# Designing a nanobody against a cell envelope biogenesis protein

How can one binder satisfy a surface that mixes charge with grease? The site on this cell envelope biogenesis protein spans helix, strand and loop, with arginines and acidic residues lying among valines and leucines. Covering the nonpolar groups is useful, but charges and backbone groups that lose their water need new partners.

The binding effects described here all come from computation, as do the structures; nothing has been measured.

Target sequence: MAVLKLKLTQPMISVIQRCCIKGEPLRSYVNKRGRVCFEGIQDVGSTLFLTISGRAMLDYGNVLEVDIVKDGITYYNFTQEAMDICGVKNFKSL

Starting nanobody: QVQLQESGGGLVQPGGSLRLSCAASGDISTILYMGWYRQSPGKQRELVATINRSGRESHVYSVKGRFTISRENAKNAWYLQMNSLKPEDTGVYYCHALLRGLRESWGQGTQVTVSS

In silico complex, binder last:
């Protein structure tokens, strides 16, 4: 019997840990070229790195949940399973 | 390559309903994540609702029971049911697909106008 396990890549783990430790959500927006880009607060990662990582998280599934949208910006929560694997807690729950 | 075609937009009175459709063609198996976005005049395009490959829905602003995203696999079609419409829901609604290989596709948009 095969068991499905949530396997996070090191870039995903780093993004999750940094966002949770800094208390800053991962965010996305549509840029002027019509591309969905991801961003965080300063010192979480570059826009390119976060966009690659955020898209991978959406592709992988069960990592990101939509929290709210404000002024065209989507704010994400991480799933409890993803946070448990990364050894962190949701900054909003503290 | 994936092509998306929206339909079902129009003019509706406040409190009314509309159902938007998004038909997908081409390399359907590369679609990983579908979403509906909208763009109101003078604002940035923003997420409304998503559905992943397993059928798990996530609703943003409309999670309070007004909008529902759904999928009809037999027709490669996705739907946004919009109930209890308000003037602030006015805008162009776009179907969006996140594709394998970090690619994405957009429909051309369909206008929704909620006005007395």
């Amino acid at each position: 019997m095969a068991v499905l396990k949530l396997k996070l890549t090191q870039p995903m783990i780093s993004v999750i840990q940094r966002c949770c430790i800094k208390g800053e959500p991962l965010r996305s927006y549509v840029n002027k070229r019509g591309r969905v880009c991801f961003e965080g607060i300063q010192d979480v990662g570059s826009t390119l790195f976060l966009t690659i990582s955020g898209r991978a998280m959406l592709d992988y599934g069960n990592v990101l949940e939509v929290d709210i949208v404000k002024d065209g910006i989507t704010y994400y929560n991480f799933t409890q399973e993803a946070m448990d694997i990364c050894g962190v807690k949701n900054f909003k729950s503290l | 390559q994936v092509q998306l075609q929206e339909s079902g937009g129009g003019l509706v009175q406040p409190g009314g309903s509309l159902r938007l459709s998004c038909a997908a063609s081409g390399d359907i198996s590369t679609i990983l994540y579908m979403g509906w976005y909208r763009q109101s005049p003078g604002k940035q395009r923003e997420l409304v609702a998503t559905i992943n490959r397993s059928g798990r829905e996530s609703h943003v602003y409309s999670v309070k029971g007004r909008f529902t995203i759904s999928r009809e696999n037999a027709k490669n079609a996705w739907y946004l049911q919009m109930n209890s419409l308000k003037p602030e829901d006015t805008g162009v609604y776009y179907c969006h697909a996140l594709l394998r290989g970090l690619r994405e596709s957009w429909g051309q948009g369909t206008q929704v106008t909620v006005s007395s």

Numbering runs sequentially along each chain and follows no antibody scheme. Substitutions are always in the binder, whose variable loops are CDR1, CDR2 and CDR3. Each design is made from and compared with the template, the best design so far.

## L32Y

Q: Leu32 in CDR1 packs against the target's Asp59. What does tyrosine do here?

A: Predicted binding is greatly improved, and this design becomes the template. Tyr32 touches both Leu58 and Asp59 of the target, and binder Arg100 gains a salt bridge to Asp59. The broader ring and new charge pair probably outweigh packing lost at binder Val60 and Leu98.

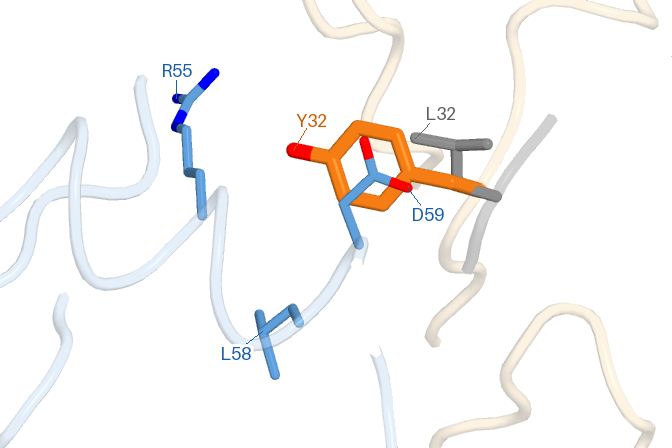
L32Y beside target Arg55, Leu58 and Asp59, with the old side chain gray, the new one orange and target residues blue. Only one of the repeated predictions is pictured each time, with dashes for its possible hydrogen bonds; the discussion ignores those that don't recur across predictions.

## L98E and R103Q

Q: In CDR3, Leu98 grazes target Arg55 and Leu58, while Arg103 grazes Arg55. How do glutamate and glutamine fare?

A: Predicted affinity falls sharply, and no reliable pose emerges. Burying a charge beside target Leu58 may be costly, though either substitution could be responsible.

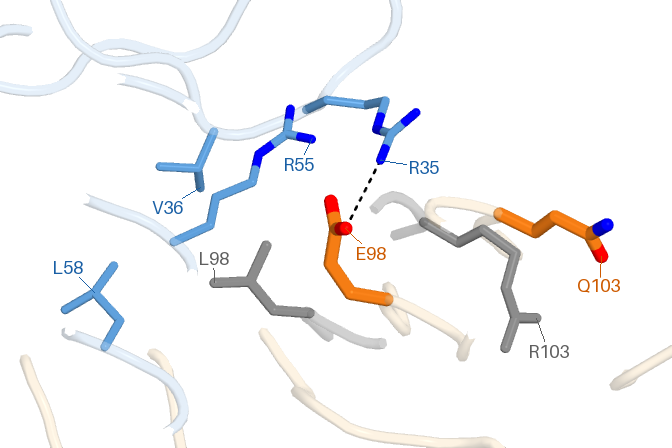
L98E and R103Q near target Arg35, Val36, Arg55 and Leu58.

## R100P and E104N

Q: In CDR3, Arg100 pairs with target Asp59. Glu104 forms salt bridges with target Arg35 and Arg55 and a hydrogen bond to the Val36 backbone. What follows from proline and asparagine?

A: The pair is predicted to be very harmful, leaving the pose uncertain. Neither replacement can form a salt bridge, which plausibly explains the loss.

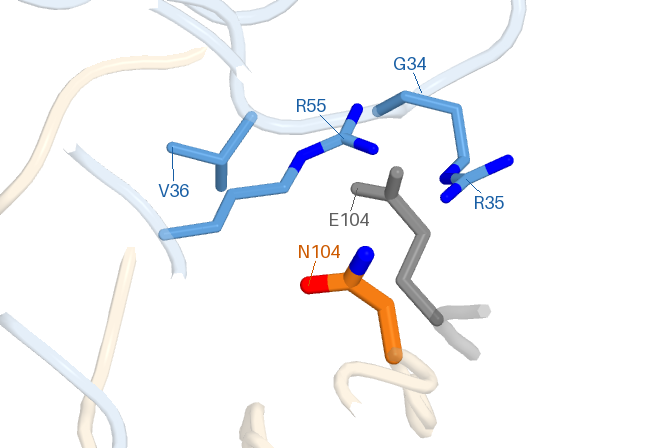
E104N near target Gly34, Arg35, Val36 and Arg55.

## R53K and L98P

Q: Arg53 in CDR2 binds target Asp59 through both charge and a backbone hydrogen bond, while Leu98 lightly touches target Arg55 and Leu58. What about lysine and proline?

A: The modelled interaction gets weaker. Pro98 packs on target Arg55 and binder Asn52 gains a bond to the Asp59 backbone, but Lys53 hardly reaches Asp59 and Arg100 loses its salt bridge. Lysine may lack the reach of arginine's forked tip, or proline may distort CDR3.

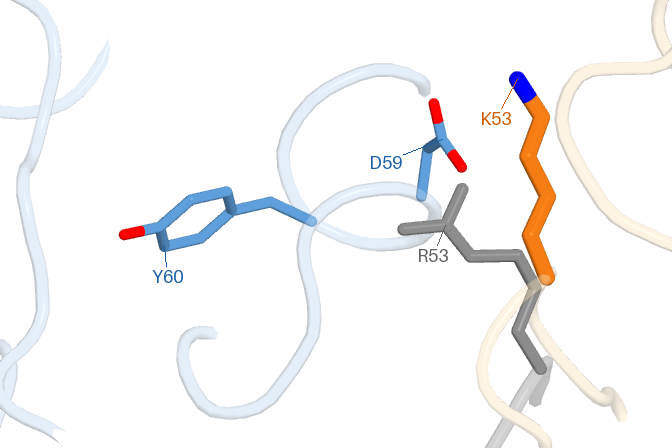
R53K beside target Asp59 and Tyr60.

## R53Y and L102Y

Q: Arg53 holds target Asp59, and Leu102 in CDR3 packs on target Ile52 while bonding through its backbone to Arg35. What if both become tyrosine?

A: This is predicted to weaken binding greatly, with no dependable pose. Lost charge at 53 and crowding at 102 are both possible causes.

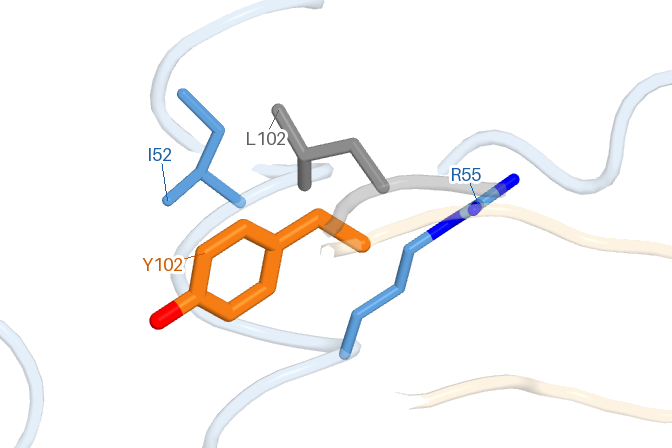
L102Y overlaid on the template's pose, near target Ile52 and Arg55.

## Y33L and E104S

Q: Tyr33 in CDR1 rests on target Leu58, and Glu104 pairs with two target arginines. How do leucine and serine compare?

A: Predicted binding is much reduced, and the binder cannot be placed confidently. Removing the acid at 104 is again a suspect, but again it is not tested alone.

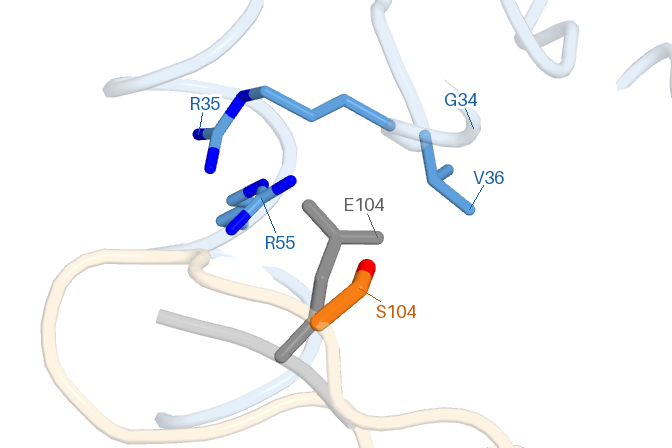
E104S overlaid on the template's pose, near target Gly34, Arg35, Val36 and Arg55.

## R53V and L98T

Q: Arg53 grips target Asp59, and Leu98 brushes target Arg55 and Leu58. What do two short, branched side chains do?

A: Predicted affinity falls steeply. Val53 and Thr98 scarcely touch the target, while Arg100 loses its salt bridge and binder Arg56 its bond to target Asn62. Leaving Asp59 without either arginine partner probably contributes.

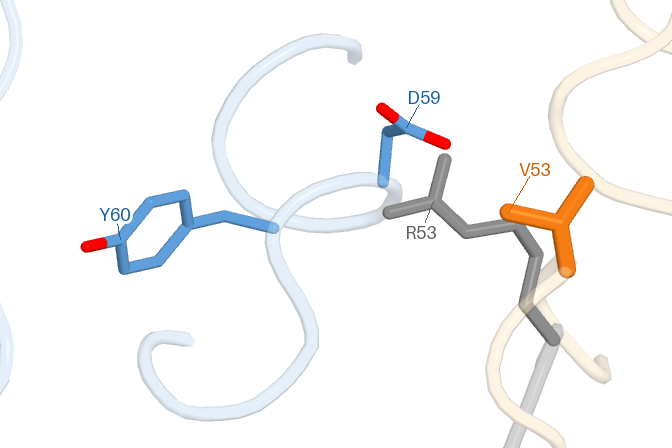
R53V beside target Asp59 and Tyr60.

## Y33Q and R56W

Q: Tyr33 packs on target Leu58, and Arg56 in CDR2 hydrogen-bonds to target Asn62. What happens with glutamine and tryptophan?

A: The modelled interaction gets far weaker, and no convincing pose remains. A bulky indole may suit this polar loop poorly, although Gln33 could also be the cause.

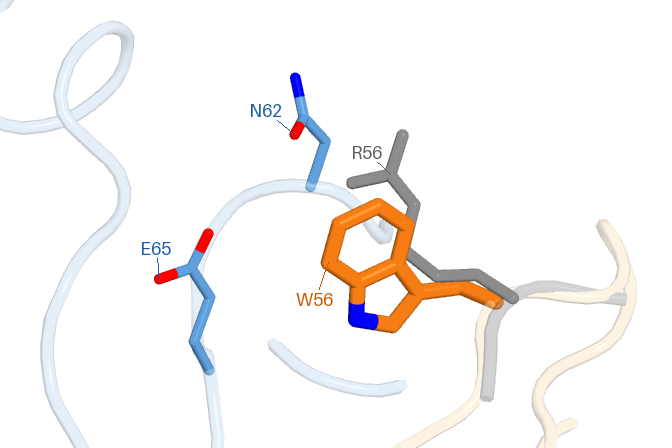
R56W overlaid on the template's pose, near target Asn62 and Glu65.

## Y32W and Y33M

Q: Both CDR1 tyrosines touch target Leu58, and Tyr32 also covers Asp59. How do tryptophan and methionine serve?

A: They are predicted to be very harmful together. With no trustworthy pose, the contacts cannot explain why.

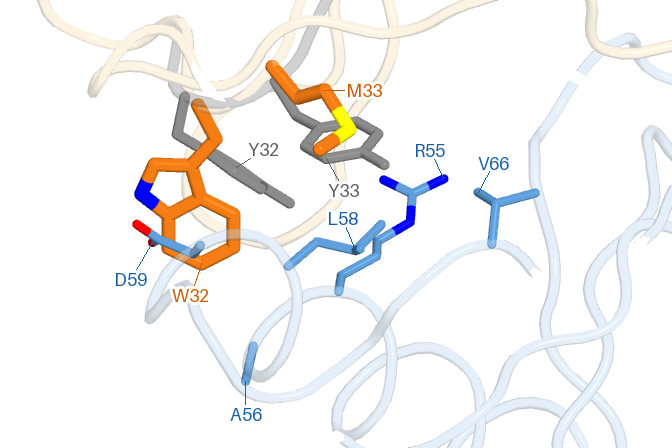
Y32W and Y33M overlaid on the template's pose, near target Arg55, Leu58 and Asp59.

## L98F

Q: Leu98 only skims target Arg55 and Leu58. What does phenylalanine change?

A: Predicted binding is essentially unchanged, so the template stays. Phe98 packs on target Val36, Arg55 and Leu58, but Arg35 loses its hydrogen bond to binder Leu102 and its salt bridge to Glu104. The gains and losses appear to cancel.

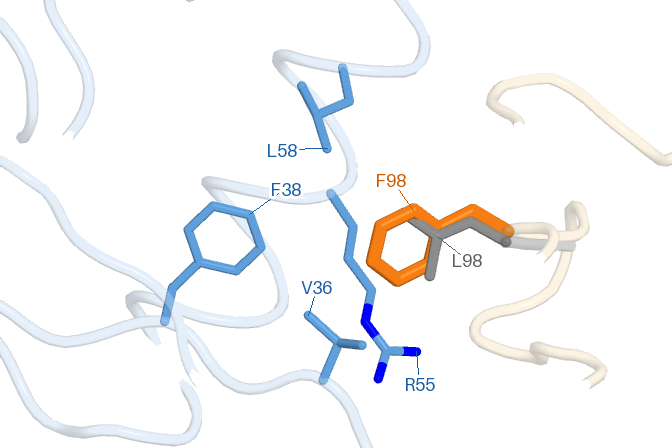
L98F among target Val36, Phe38, Arg55 and Leu58.

## Y32T and R103L

Q: Tyr32 spans target Leu58 and Asp59, while Arg103 makes slight contact with target Arg55. What is the effect of threonine and leucine?

A: Predicted affinity falls a long way. Leu103 gains a backbone hydrogen bond to Arg55, but Thr32 touches only Asp59 and the Arg100 salt bridge disappears. The contacts that arrived with Tyr32 are thus undone, a likely part of the cost.

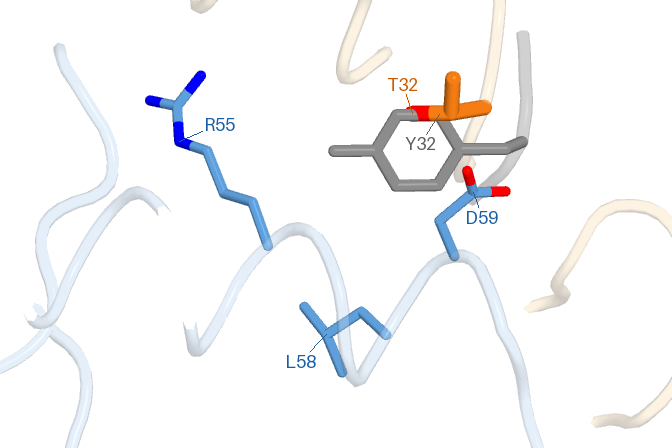
Y32T beside target Arg55, Leu58 and Asp59.

## Y32H and L102I

Q: Tyr32 covers target Leu58 and Asp59, and Leu102 contacts target Ile52 and Arg35. How do histidine and isoleucine behave?

A: The pair is predicted to weaken binding severely. His32 hydrogen-bonds to Asp59, but Arg53 and Arg100 both lose their salt bridges to it, and Ile102 hardly meets the target. One new hydrogen bond seems poor compensation.

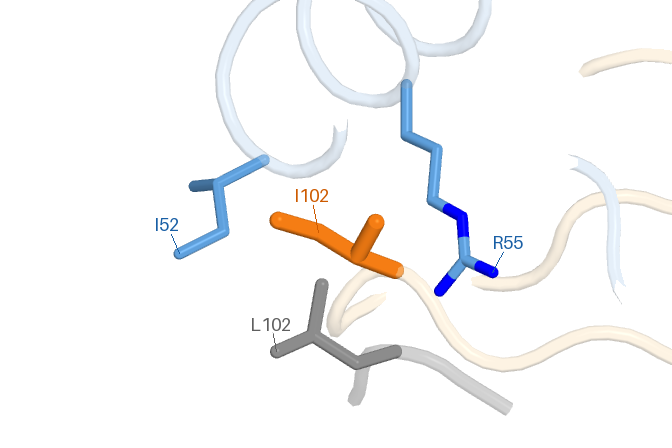
L102I near target Ile52 and Arg55.

## S58Q and L102M

Q: Binder Ser58 in CDR2 packs on target Val66, and Leu102 on target Ile52. What do glutamine and methionine bring?

A: The modelled interaction gets stronger, making this the new template. Gln58 hydrogen-bonds to the backbone of target Leu64 and Val66 and packs on Glu65 and Val66. Met102 keeps the backbone bond to target Arg35 and packs on Thr51, Ile52 and Arg55. An amide suits exposed strand backbone, and a flexible chain can follow a helix surface, so either or both may help.

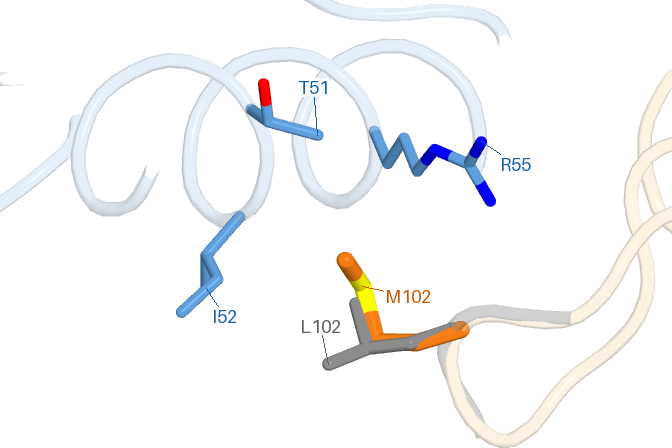
L102M against target Thr51, Ile52 and Arg55.

## S54R

Q: Ser54 in CDR2 has no lasting contact with the target. What does arginine do in its place?

A: Predicted binding is greatly reduced. Arg54 hydrogen-bonds to target Asn62, but Gln58 loses its bond to the Leu64 backbone, and binder Leu47 comes off target Val66. The new contact may pull the binder out of register with the strand.

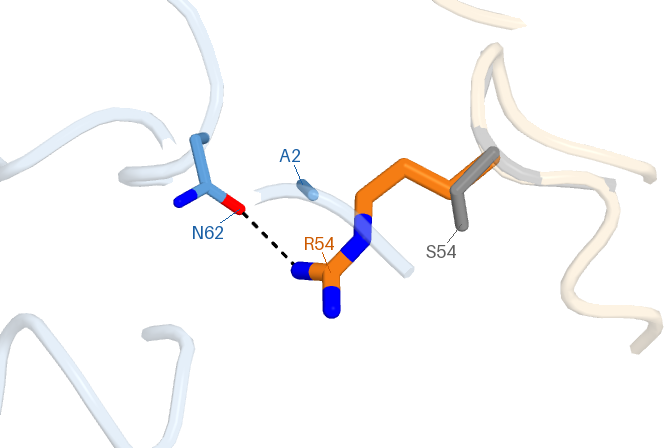
S54R near target Ala2 and Asn62, with the old binder overlaid on the new pose.

## N52L and L98M

Q: Asn52 in CDR2 grazes target Gly61, and Leu98 packs on target Arg55 in this template. How do leucine and methionine fare?

A: The combination is predicted to be very harmful. The pose shifts, Leu52 just brushes target Leu58, and Met98 finds no stable partner. Gln58 loses its bond to target Val66, and Met102 leaves Ile52. The cost probably reflects this wider displacement, whose trigger is unclear.

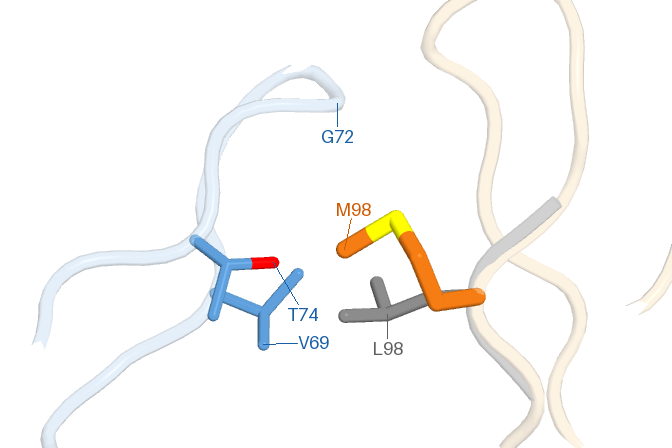
L98M with target Val69, Gly72 and Thr74, the old binder overlaid on the new pose.

## Y33T and L98F

Q: Tyr33 packs on target Leu58, and Leu98 on target Arg55. What results from threonine and phenylalanine?

A: Predicted affinity rises, and both substitutions are kept. Thr33 still packs on Leu58 and adds side-chain and backbone hydrogen bonds to target Asp59, whose own backbone now bonds to Asn52. Phe98 covers target Val36 and Arg55. These gains apparently outweigh losing the Tyr32 contact with Leu58 and the Glu104 salt bridge to Arg55. L98F alone was neutral, which points toward Thr33, but that template differed, so the credit remains uncertain.

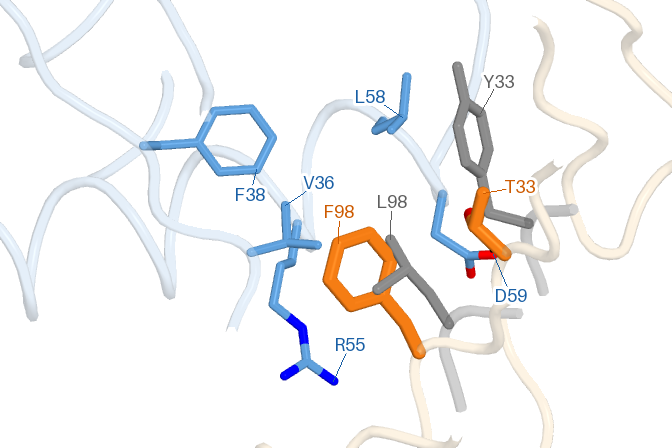
L98F and Y33T among target Val36, Phe38, Arg55, Leu58 and Asp59.

## The resulting design

The best design carries L32Y, Y33T, S58Q, L98F and L102M. Its predicted binding is far stronger than the starting nanobody's, and its interface is modelled with confidence.

Final sequence: QVQLQESGGGLVQPGGSLRLSCAASGDISTIYTMGWYRQSPGKQRELVATINRSGREQHVYSVKGRFTISRENAKNAWYLQMNSLKPEDTGVYYCHAFLRGMRESWGQGTQVTVSS

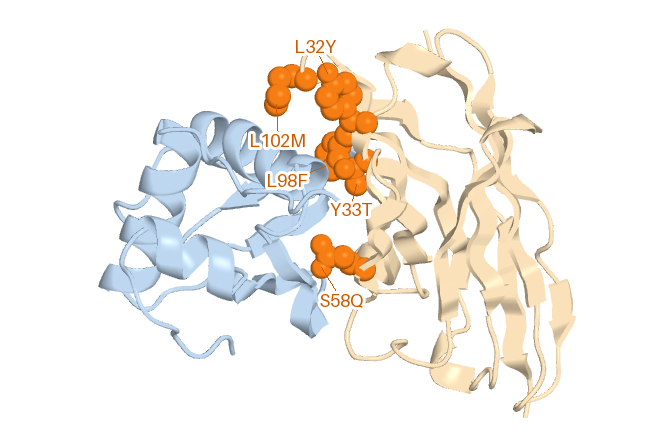
The final complex, with the target pale blue, the binder pale orange and side chains that differ from the start as orange spheres.

## What this target wants

Around target Leu58 and Asp59, the predictions favor tyrosine at binder position 32, a small hydroxyl side chain at 33, and Asn52 and Arg53 as polar partners for Asp59. Along the strand at target Leu64 and Val66, they favor an amide at binder 58 that reaches the backbone, supported by packing from framework Leu47 and Val60.

Near target Arg35, Val36, Ile52 and Arg55, they favor an acid at binder 104, flexible methionine at 102, and phenylalanine or leucine at 98. Framework Tyr37 and Trp106 cover target Val30 and Val36.

The predictions argue against arginine at binder 54, and against new contacts that cost established ones. Designs that replace Arg53 or Glu104, or put a polar residue at 98, also fare poorly, though each carries a second substitution. Of the retained changes, only L32Y shows a predicted benefit on its own.